The target was the flagellar protein FlbD from the Terrabacteria group, possibly a single domain of it: MIELKRLNGEIYYLNPLLIETVEARPDVVITLITGKKLVVANTLDEVLAAFQSAMRLFTPTQVAWEVFKNTRHES

The starting binder was a 117-residue nanobody: QVQLVESGGGLVQAGGSLRLSCAASGIISSISSEAWYRQDPGKQRALVARILKNGGTIYDDSVKGRFTISRDNAKNTVHLQMNSLKPEDTAVYYCNAAGYDYDVYYWGQGTQVTVSS

This is the structural model for those sequences.
């Protein structure tokens, strides 16, 4: 989860896996894979840094090892 | 829809004052904050001041102590009192009204503020 701030100052948390795009209009707009558009008080750099930090929890090595362990025989 | 109408811009000498006004009409119940932004040529609009529904305010550091944002709830109008104006304050000023998401995110047409030295 990443911590975000609404324009009214309220804090909320977003699943970073739902993010499709992030852009400034001029406030930062987050488009979700559902098509929903959120506007946040955070700077673009803050959102990108939070996203990068959250994505480090999904290491390719750990995911690849779990997939390999569960699919030991070709289908 | 929400419509925003700005007024109060113009030409003023450095050290002078202006009062910008932004009148809102339409379906305003979804608005949770109002703000003033400025736009310099070739740049995106930048936040100058924001007022929240609970009365809280946020100011850009460059205007703290000189500008005051306020809201008249009876008239659905937001004001920006601009004191001790500097030539650097010259820009187009835009009123913004925002809710919880991008579906509620509206702009006025802008008003020019020009501060001569």
């Amino acid at each position: 989860m990443i911590e975000l701030k609404r324009l009214n100052g309220e804090i909320y948390y977003l699943n970073p896996l739902l993010i499709e795009t992030v852009e400034a209009r001029p406030d930062v707009v987050i488009t979700l894979i559902t098509g929903k558009k959120l506007v946040v008080a955070n700077t673009l750099d803050e959102v990108l840094a939070a996203f990068q930090s959250a994505m480090r929890l999904f290491t390719p090595t750990q995911v690849a090892w779990e997939v390999f362990k569960n699919t030991r025989h070709e289908s | 829809q929400v419509q925003l109408v700005e007024s109060g811009g113009g030409l003023v000498q450095a050290g002078g004052s202006l009062r910008l006004s932004c009148a809102a009409s339409g379906i305003i119940s979804s608005i949770s904050s109002e703000a003033w932004y400025r736009q310099d040529p070739g740049k995106q609009r930048a936040l100058v001041a924001r007022i929240l529904k609970n009365g809280g305010t946020i100011y850009d550091d460059s205007v703290k102590g000189r500008f005051t944002i306020s809201r008249d709830n009876a008239k659905n109008t937001v004001h920006l009192q601009m004191n001790s104006l500097k030539p650097e304050d010259t820009a187009v000023y835009y009123c913004n009204a925002a809710g919880y998401d991008y579906d509620v995110y509206y702009w006025g047409q802008g008003t020019q503020v020009t501060v001569s030295s």

All structures and outcomes here were computed, and none was measured in an experiment. Residues are numbered sequentially along each chain, not by an antibody scheme.

The site on FlbD comprised two loops, L7–N8 and R25–D27, and their neighbouring strands. The nanobody's CDR2 set R50 against target L7 and D27, and L52 against N8. Its CDR3 placed Y100 at target R6, Y102 at V29 and K37, and Y105 among L7, D27 and V39. Framework residues Y37, R45 and W107 gathered around target P26.

Round 1 tried S33G, Y100P and Y105W, and there was reason to expect much weaker binding. In the incumbent, Y105 hydrogen-bonded to target D27 and the R25 backbone, Y100 made a backbone hydrogen bond to R6, and S33 in CDR1 grazed L7. The variant could not be placed reliably. Tryptophan lacks tyrosine's hydroxyl and proline constrains the backbone, so either may have disturbed CDR3.

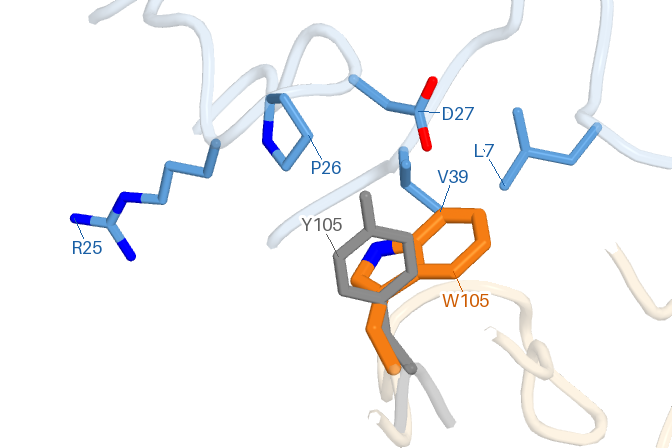
Y105W is overlaid on the incumbent's pose near target L7, R25, D27 and V39, with the old side chain gray, the new one orange and target residues blue. Only one of the repeated predictions is pictured each time, with dashes for its possible hydrogen bonds; only those that persist from model to model count as bonds in the text.

In round 2, Y100R, Y102F and Y105D were predicted to be strongly affinity-reducing, and the binding geometry became uncertain. Charge repulsion was a plausible cause: the substitutions put an aspartate where Y105 had bonded to target D27, and an arginine where Y100 had rested on target R6.

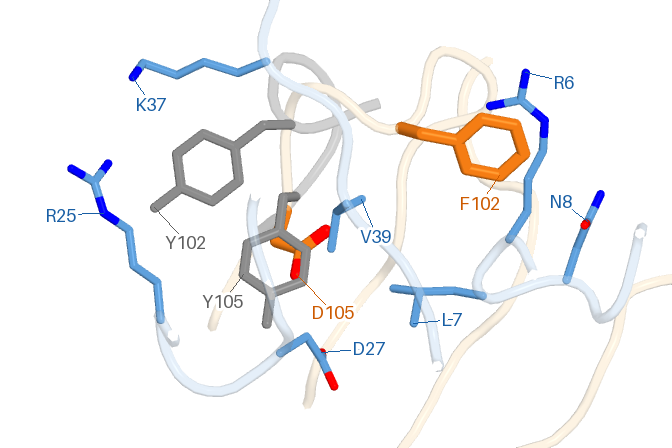
Y105D and Y102F are overlaid on the incumbent's pose near target D27, K37 and V39.

With S32H and R50H in place in round 3, predicted binding fell sharply. Binder S32 had only brushed target N8, whereas R50 had lain against L7 and formed a salt bridge with D27. No dependable pose emerged, but a shorter, mostly uncharged histidine would probably not sustain that bridge.

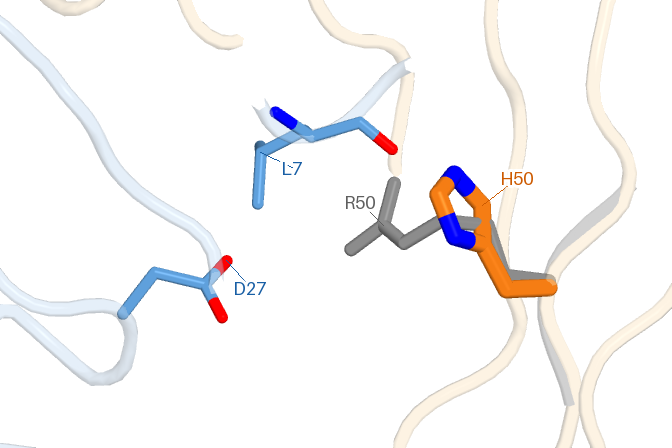
R50H is overlaid on the incumbent's pose beside target L7 and D27.

Round 4 combined S32T, Y100N and Y102L, giving reason to expect weaker binding. Both rings that had covered target R6, V29 and K37 were gone. Reduced packing might account for the decline, although the new contacts were too uncertain to tell.

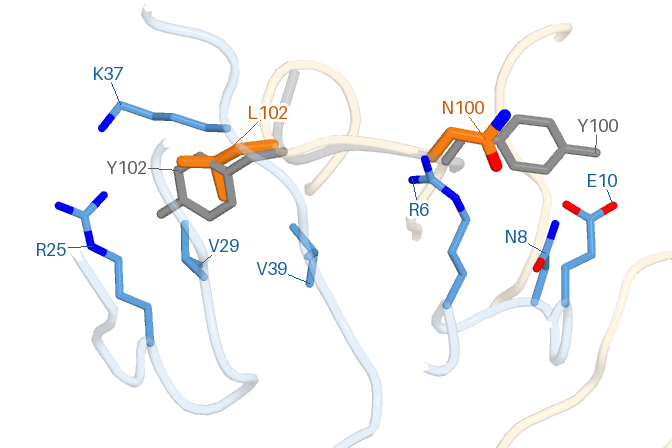
Y102L and Y100N are shown with target R6, V29, K37 and V39.

The S32Q, R50M and Y102Q variant of round 5 was modelled as strongly affinity-reducing and had no trustworthy pose. Methionine could not replace the charge facing target D27, and glutamine seemed a poor substitute for a ring against hydrophobic V29.

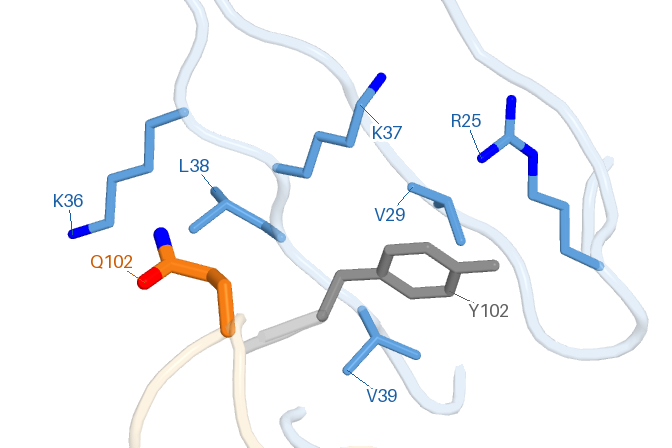
Y102Q is overlaid on the incumbent's pose near target V29, K37 and V39.

With K53R, T57A and Y100D in round 6, computed binding stayed about level, and the incumbent was retained. CDR2 positions 53 and 57 made no lasting target contact before or after. D100 stopped packing against target R6 but kept the backbone hydrogen bond, suggesting that this ring was dispensable. Elsewhere, binder Y102 gained contact with V39, while Q44 lost its bond to the A24 backbone.

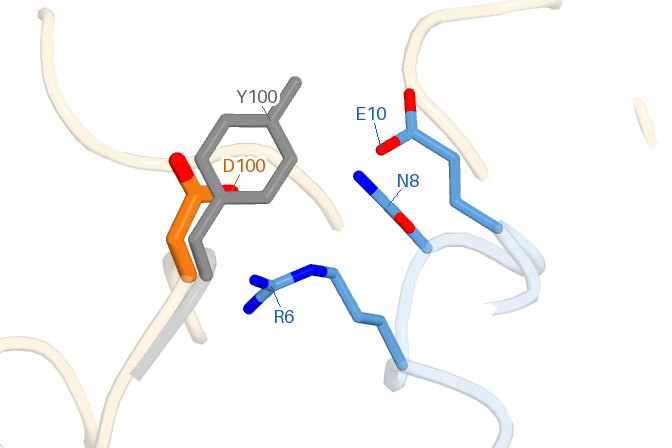
Y100D is shown with target R6, N8 and E10.

Round 7 paired Y100H with Y105W, and much weaker binding was to be expected. The nanobody's placement was unresolved. Since position 100 had just tolerated a drastic change, suspicion fell on the bulkier W105 and the missing hydroxyl near target D27, though neither substitution was tested alone.

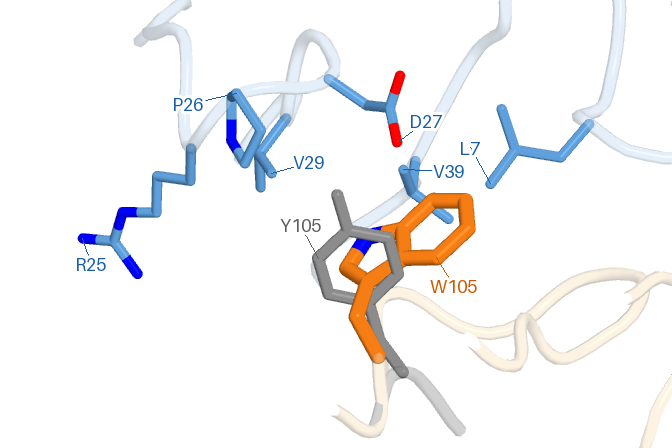
Y105W is overlaid on the incumbent's pose among target L7, R25, D27 and V39.

In round 8, L52Q with Y100D was predicted to be roughly affinity-neutral and was not carried forward. Q52 kept leucine's contact with target N8 and added a hydrogen bond to the L7 backbone, while D100 touched R6 without the former backbone bond. Gains and losses may have cancelled.

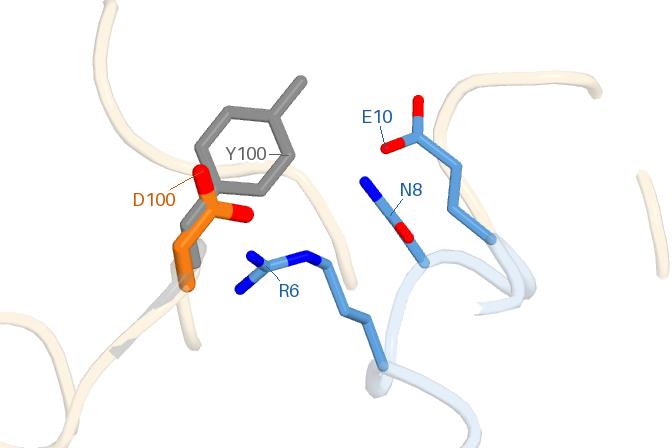
Y100D appears beside target R6, N8 and E10.

With S32N, D101E and Y105S in round 9, modelled binding dropped steeply, leaving no clear pose. Binder S32 and D101 had been peripheral, the latter skimming target K36, K37 and V39. Serine retained a hydroxyl at 105 but probably lacked the reach and surface to bridge target L7, D27 and V39.

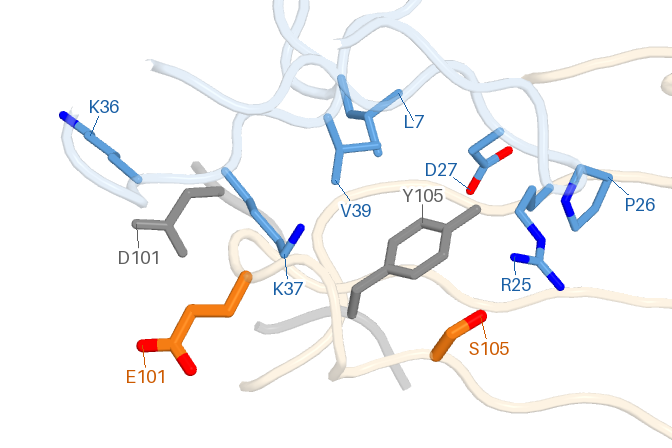
Y105S and D101E are shown with target L7, D27, K36, K37 and V39.

Round 10 introduced R50K, Y100L and Y102Q, with reason to expect far weaker binding. The new contacts could not be read reliably. Lysine preserved the charge facing target D27 but not arginine's forked hydrogen-bonding group, and removing the ring from against V29 and K37 may also have mattered.

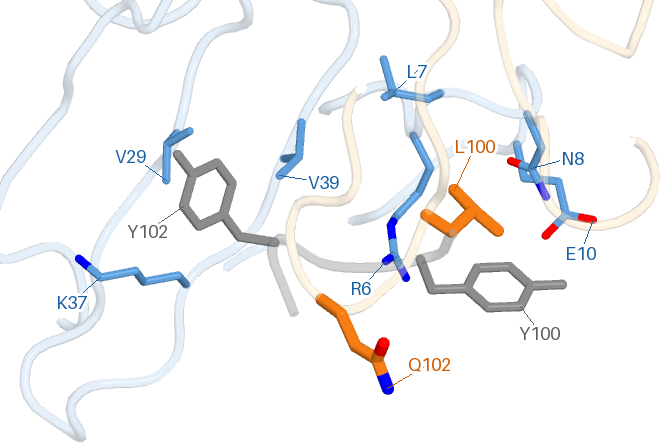
Y100L and Y102Q are shown with target R6, V29, K37 and V39.

In round 11, S32R with R50S was computed to be strongly affinity-reducing, and no arrangement was convincing. Serine could not form the salt bridge to target D27, and arginine at 32 may have brought an unwelcome positive charge near target R6.

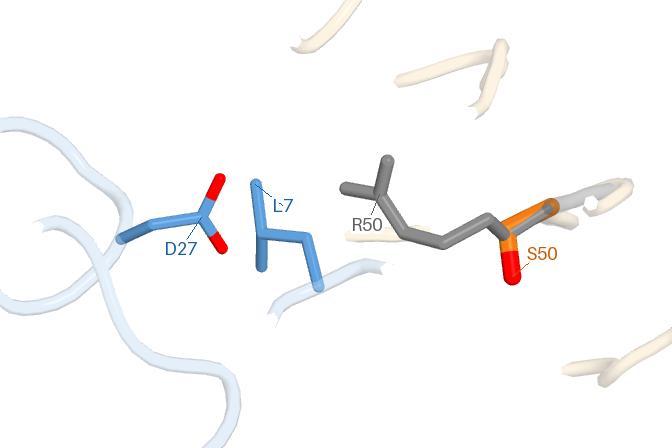
R50S is overlaid on the incumbent's pose beside target L7 and D27.

With Y102D and Y105N in round 12, predicted binding fell a long way. Small polar side chains replaced the rings that had covered target L7, V29 and V39. The pose was doubtful, but such residues would be expected to bury this hydrophobic surface poorly.

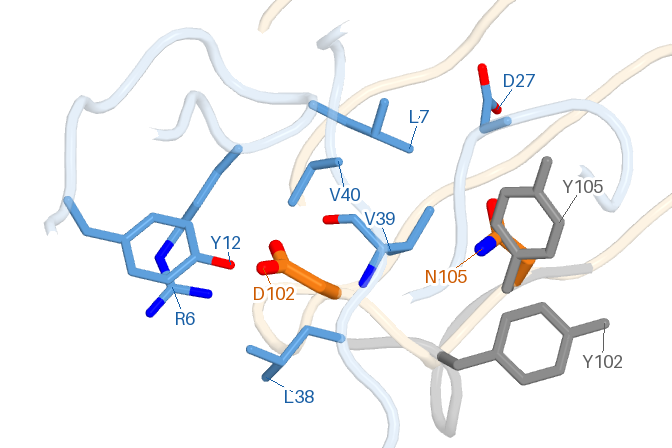
Y102D and Y105N are shown with target L7, D27, L38 and V39.

Round 13 paired S32D with L52Q, and there was reason to expect stronger binding. Where serine had merely brushed target N8, D32 packed against it, hydrogen-bonded to it and formed a salt bridge with R6. Q52 again added a bond to the L7 backbone, although binder Y100 lost its backbone bond to R6. Together, the two polar groups seemed to suit this loop's charge and exposed backbone. The variant became the incumbent.

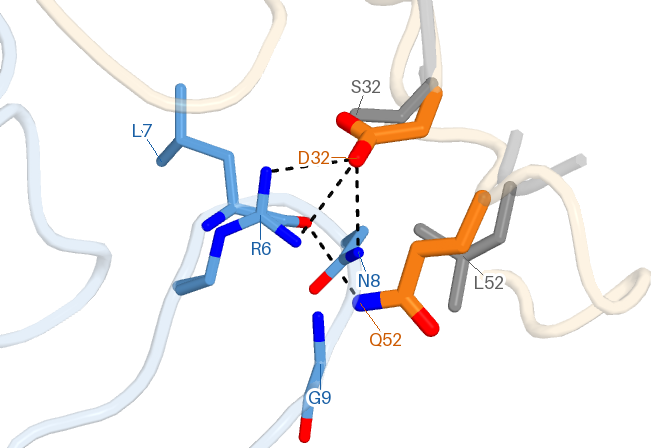
L52Q and S32D are shown with target R6, L7, N8 and G9.

In round 14, D101Y, D103E and V104D were predicted to be affinity-enhancing, and all were carried forward. In the incumbent, D101 had come to form a salt bridge with target K36 and touch L38; tyrosine kept only the L38 contact. Positions 103 and 104 had no steady partner in either design. Binder Y100, however, gained packing against target Y12 and a backbone-to-backbone hydrogen bond with V39, and Y105 bonded to the D27 backbone. The benefit may therefore have come from a reseated CDR3.

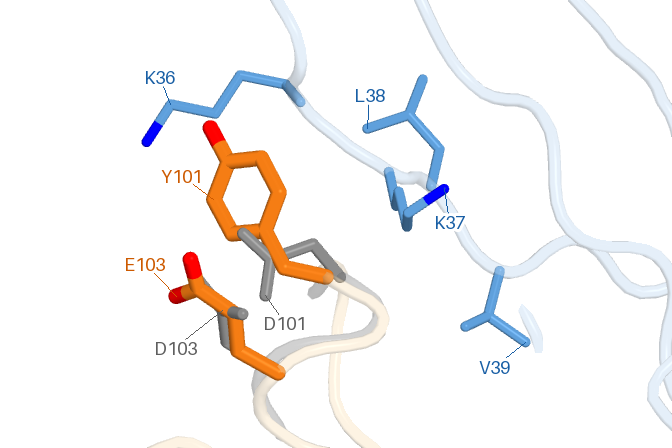
D101Y and D103E are shown with target K36, K37, L38 and V39.

With S33A and Y100F added in round 15, modelled binding rose, making this the new incumbent. A33 rested on target L7 as serine had, and F100 kept tyrosine's contacts with R6, Y12, L38 and V39. Binder D32 gained contact with L7 but lost its hydrogen bond to N8. The contacts did not explain the gain, though shedding two hydroxyls may have made burial less costly.

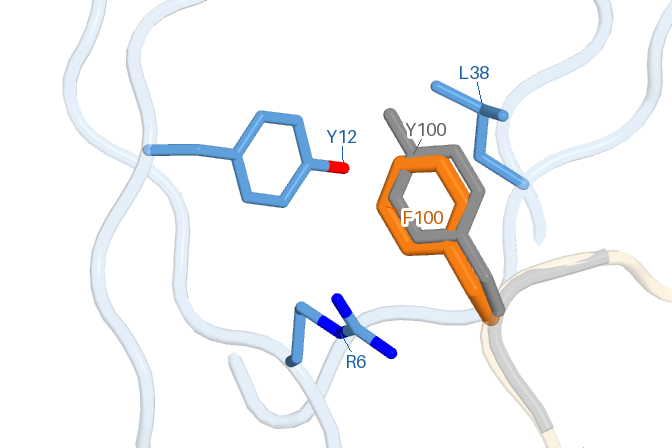
Y100F is shown with target R6, Y12 and L38.

Round 16 tried Y102F and Y105I, giving reason to expect much weaker binding, so the incumbent stood. F102 kept most of its contacts, losing only target R25. I105 still touched V39 but gave up all packing and hydrogen bonds with R25 and D27, making it the likelier cause.

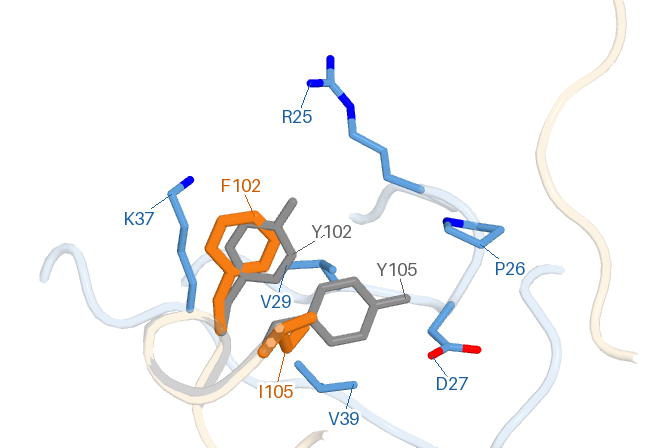
Y102F and Y105I are shown with target R25, D27, V29, K37 and V39.

The best design was that of round 15, carrying S32D, S33A, L52Q, Y100F, D101Y, D103E and V104D. It was predicted to bind far better than the start, through a confidently modelled interface: QVQLVESGGGLVQAGGSLRLSCAASGIISSIDAEAWYRQDPGKQRALVARIQKNGGTIYDDSVKGRFTISRDNAKNTVHLQMNSLKPEDTAVYYCNAAGFYYEDYYWGQGTQVTVSS

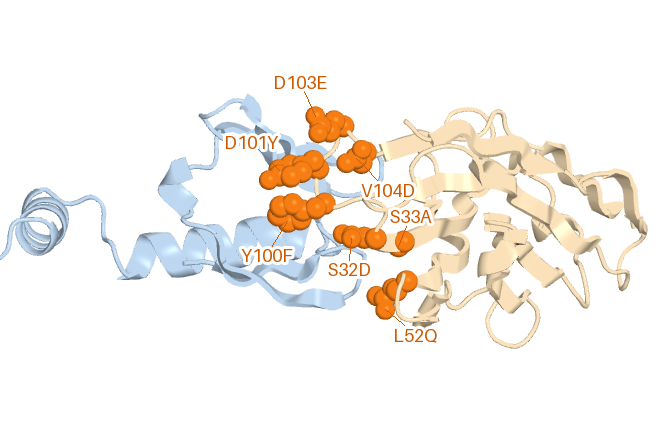
The whole complex is shown with FlbD pale blue, the nanobody pale orange and the substituted side chains as orange spheres.

The predictions favored a binder anchored around target D27, with arginine at 50 for the salt bridge and tyrosine at 105 for both packing and hydrogen bonds. They also favored keeping Y102, which covered target V29 and V39 and paired its backbone with K37. Framework Y37, Q44 and W107 enclosed target P26, but were never varied.

Around that core, the favored combinations placed an acid at 32 facing target R6, an amide at 52 for the L7 backbone, a small side chain at 33, and aromatic rings at 100 and 101 over L38. Acidic residues at 103 and 104 accompanied a gain without steady contacts of their own. The changes to avoid were replacements of R50, Y102 or Y105: every variant containing one, even a conservative one, was predicted to bind worse, although each also carried other substitutions.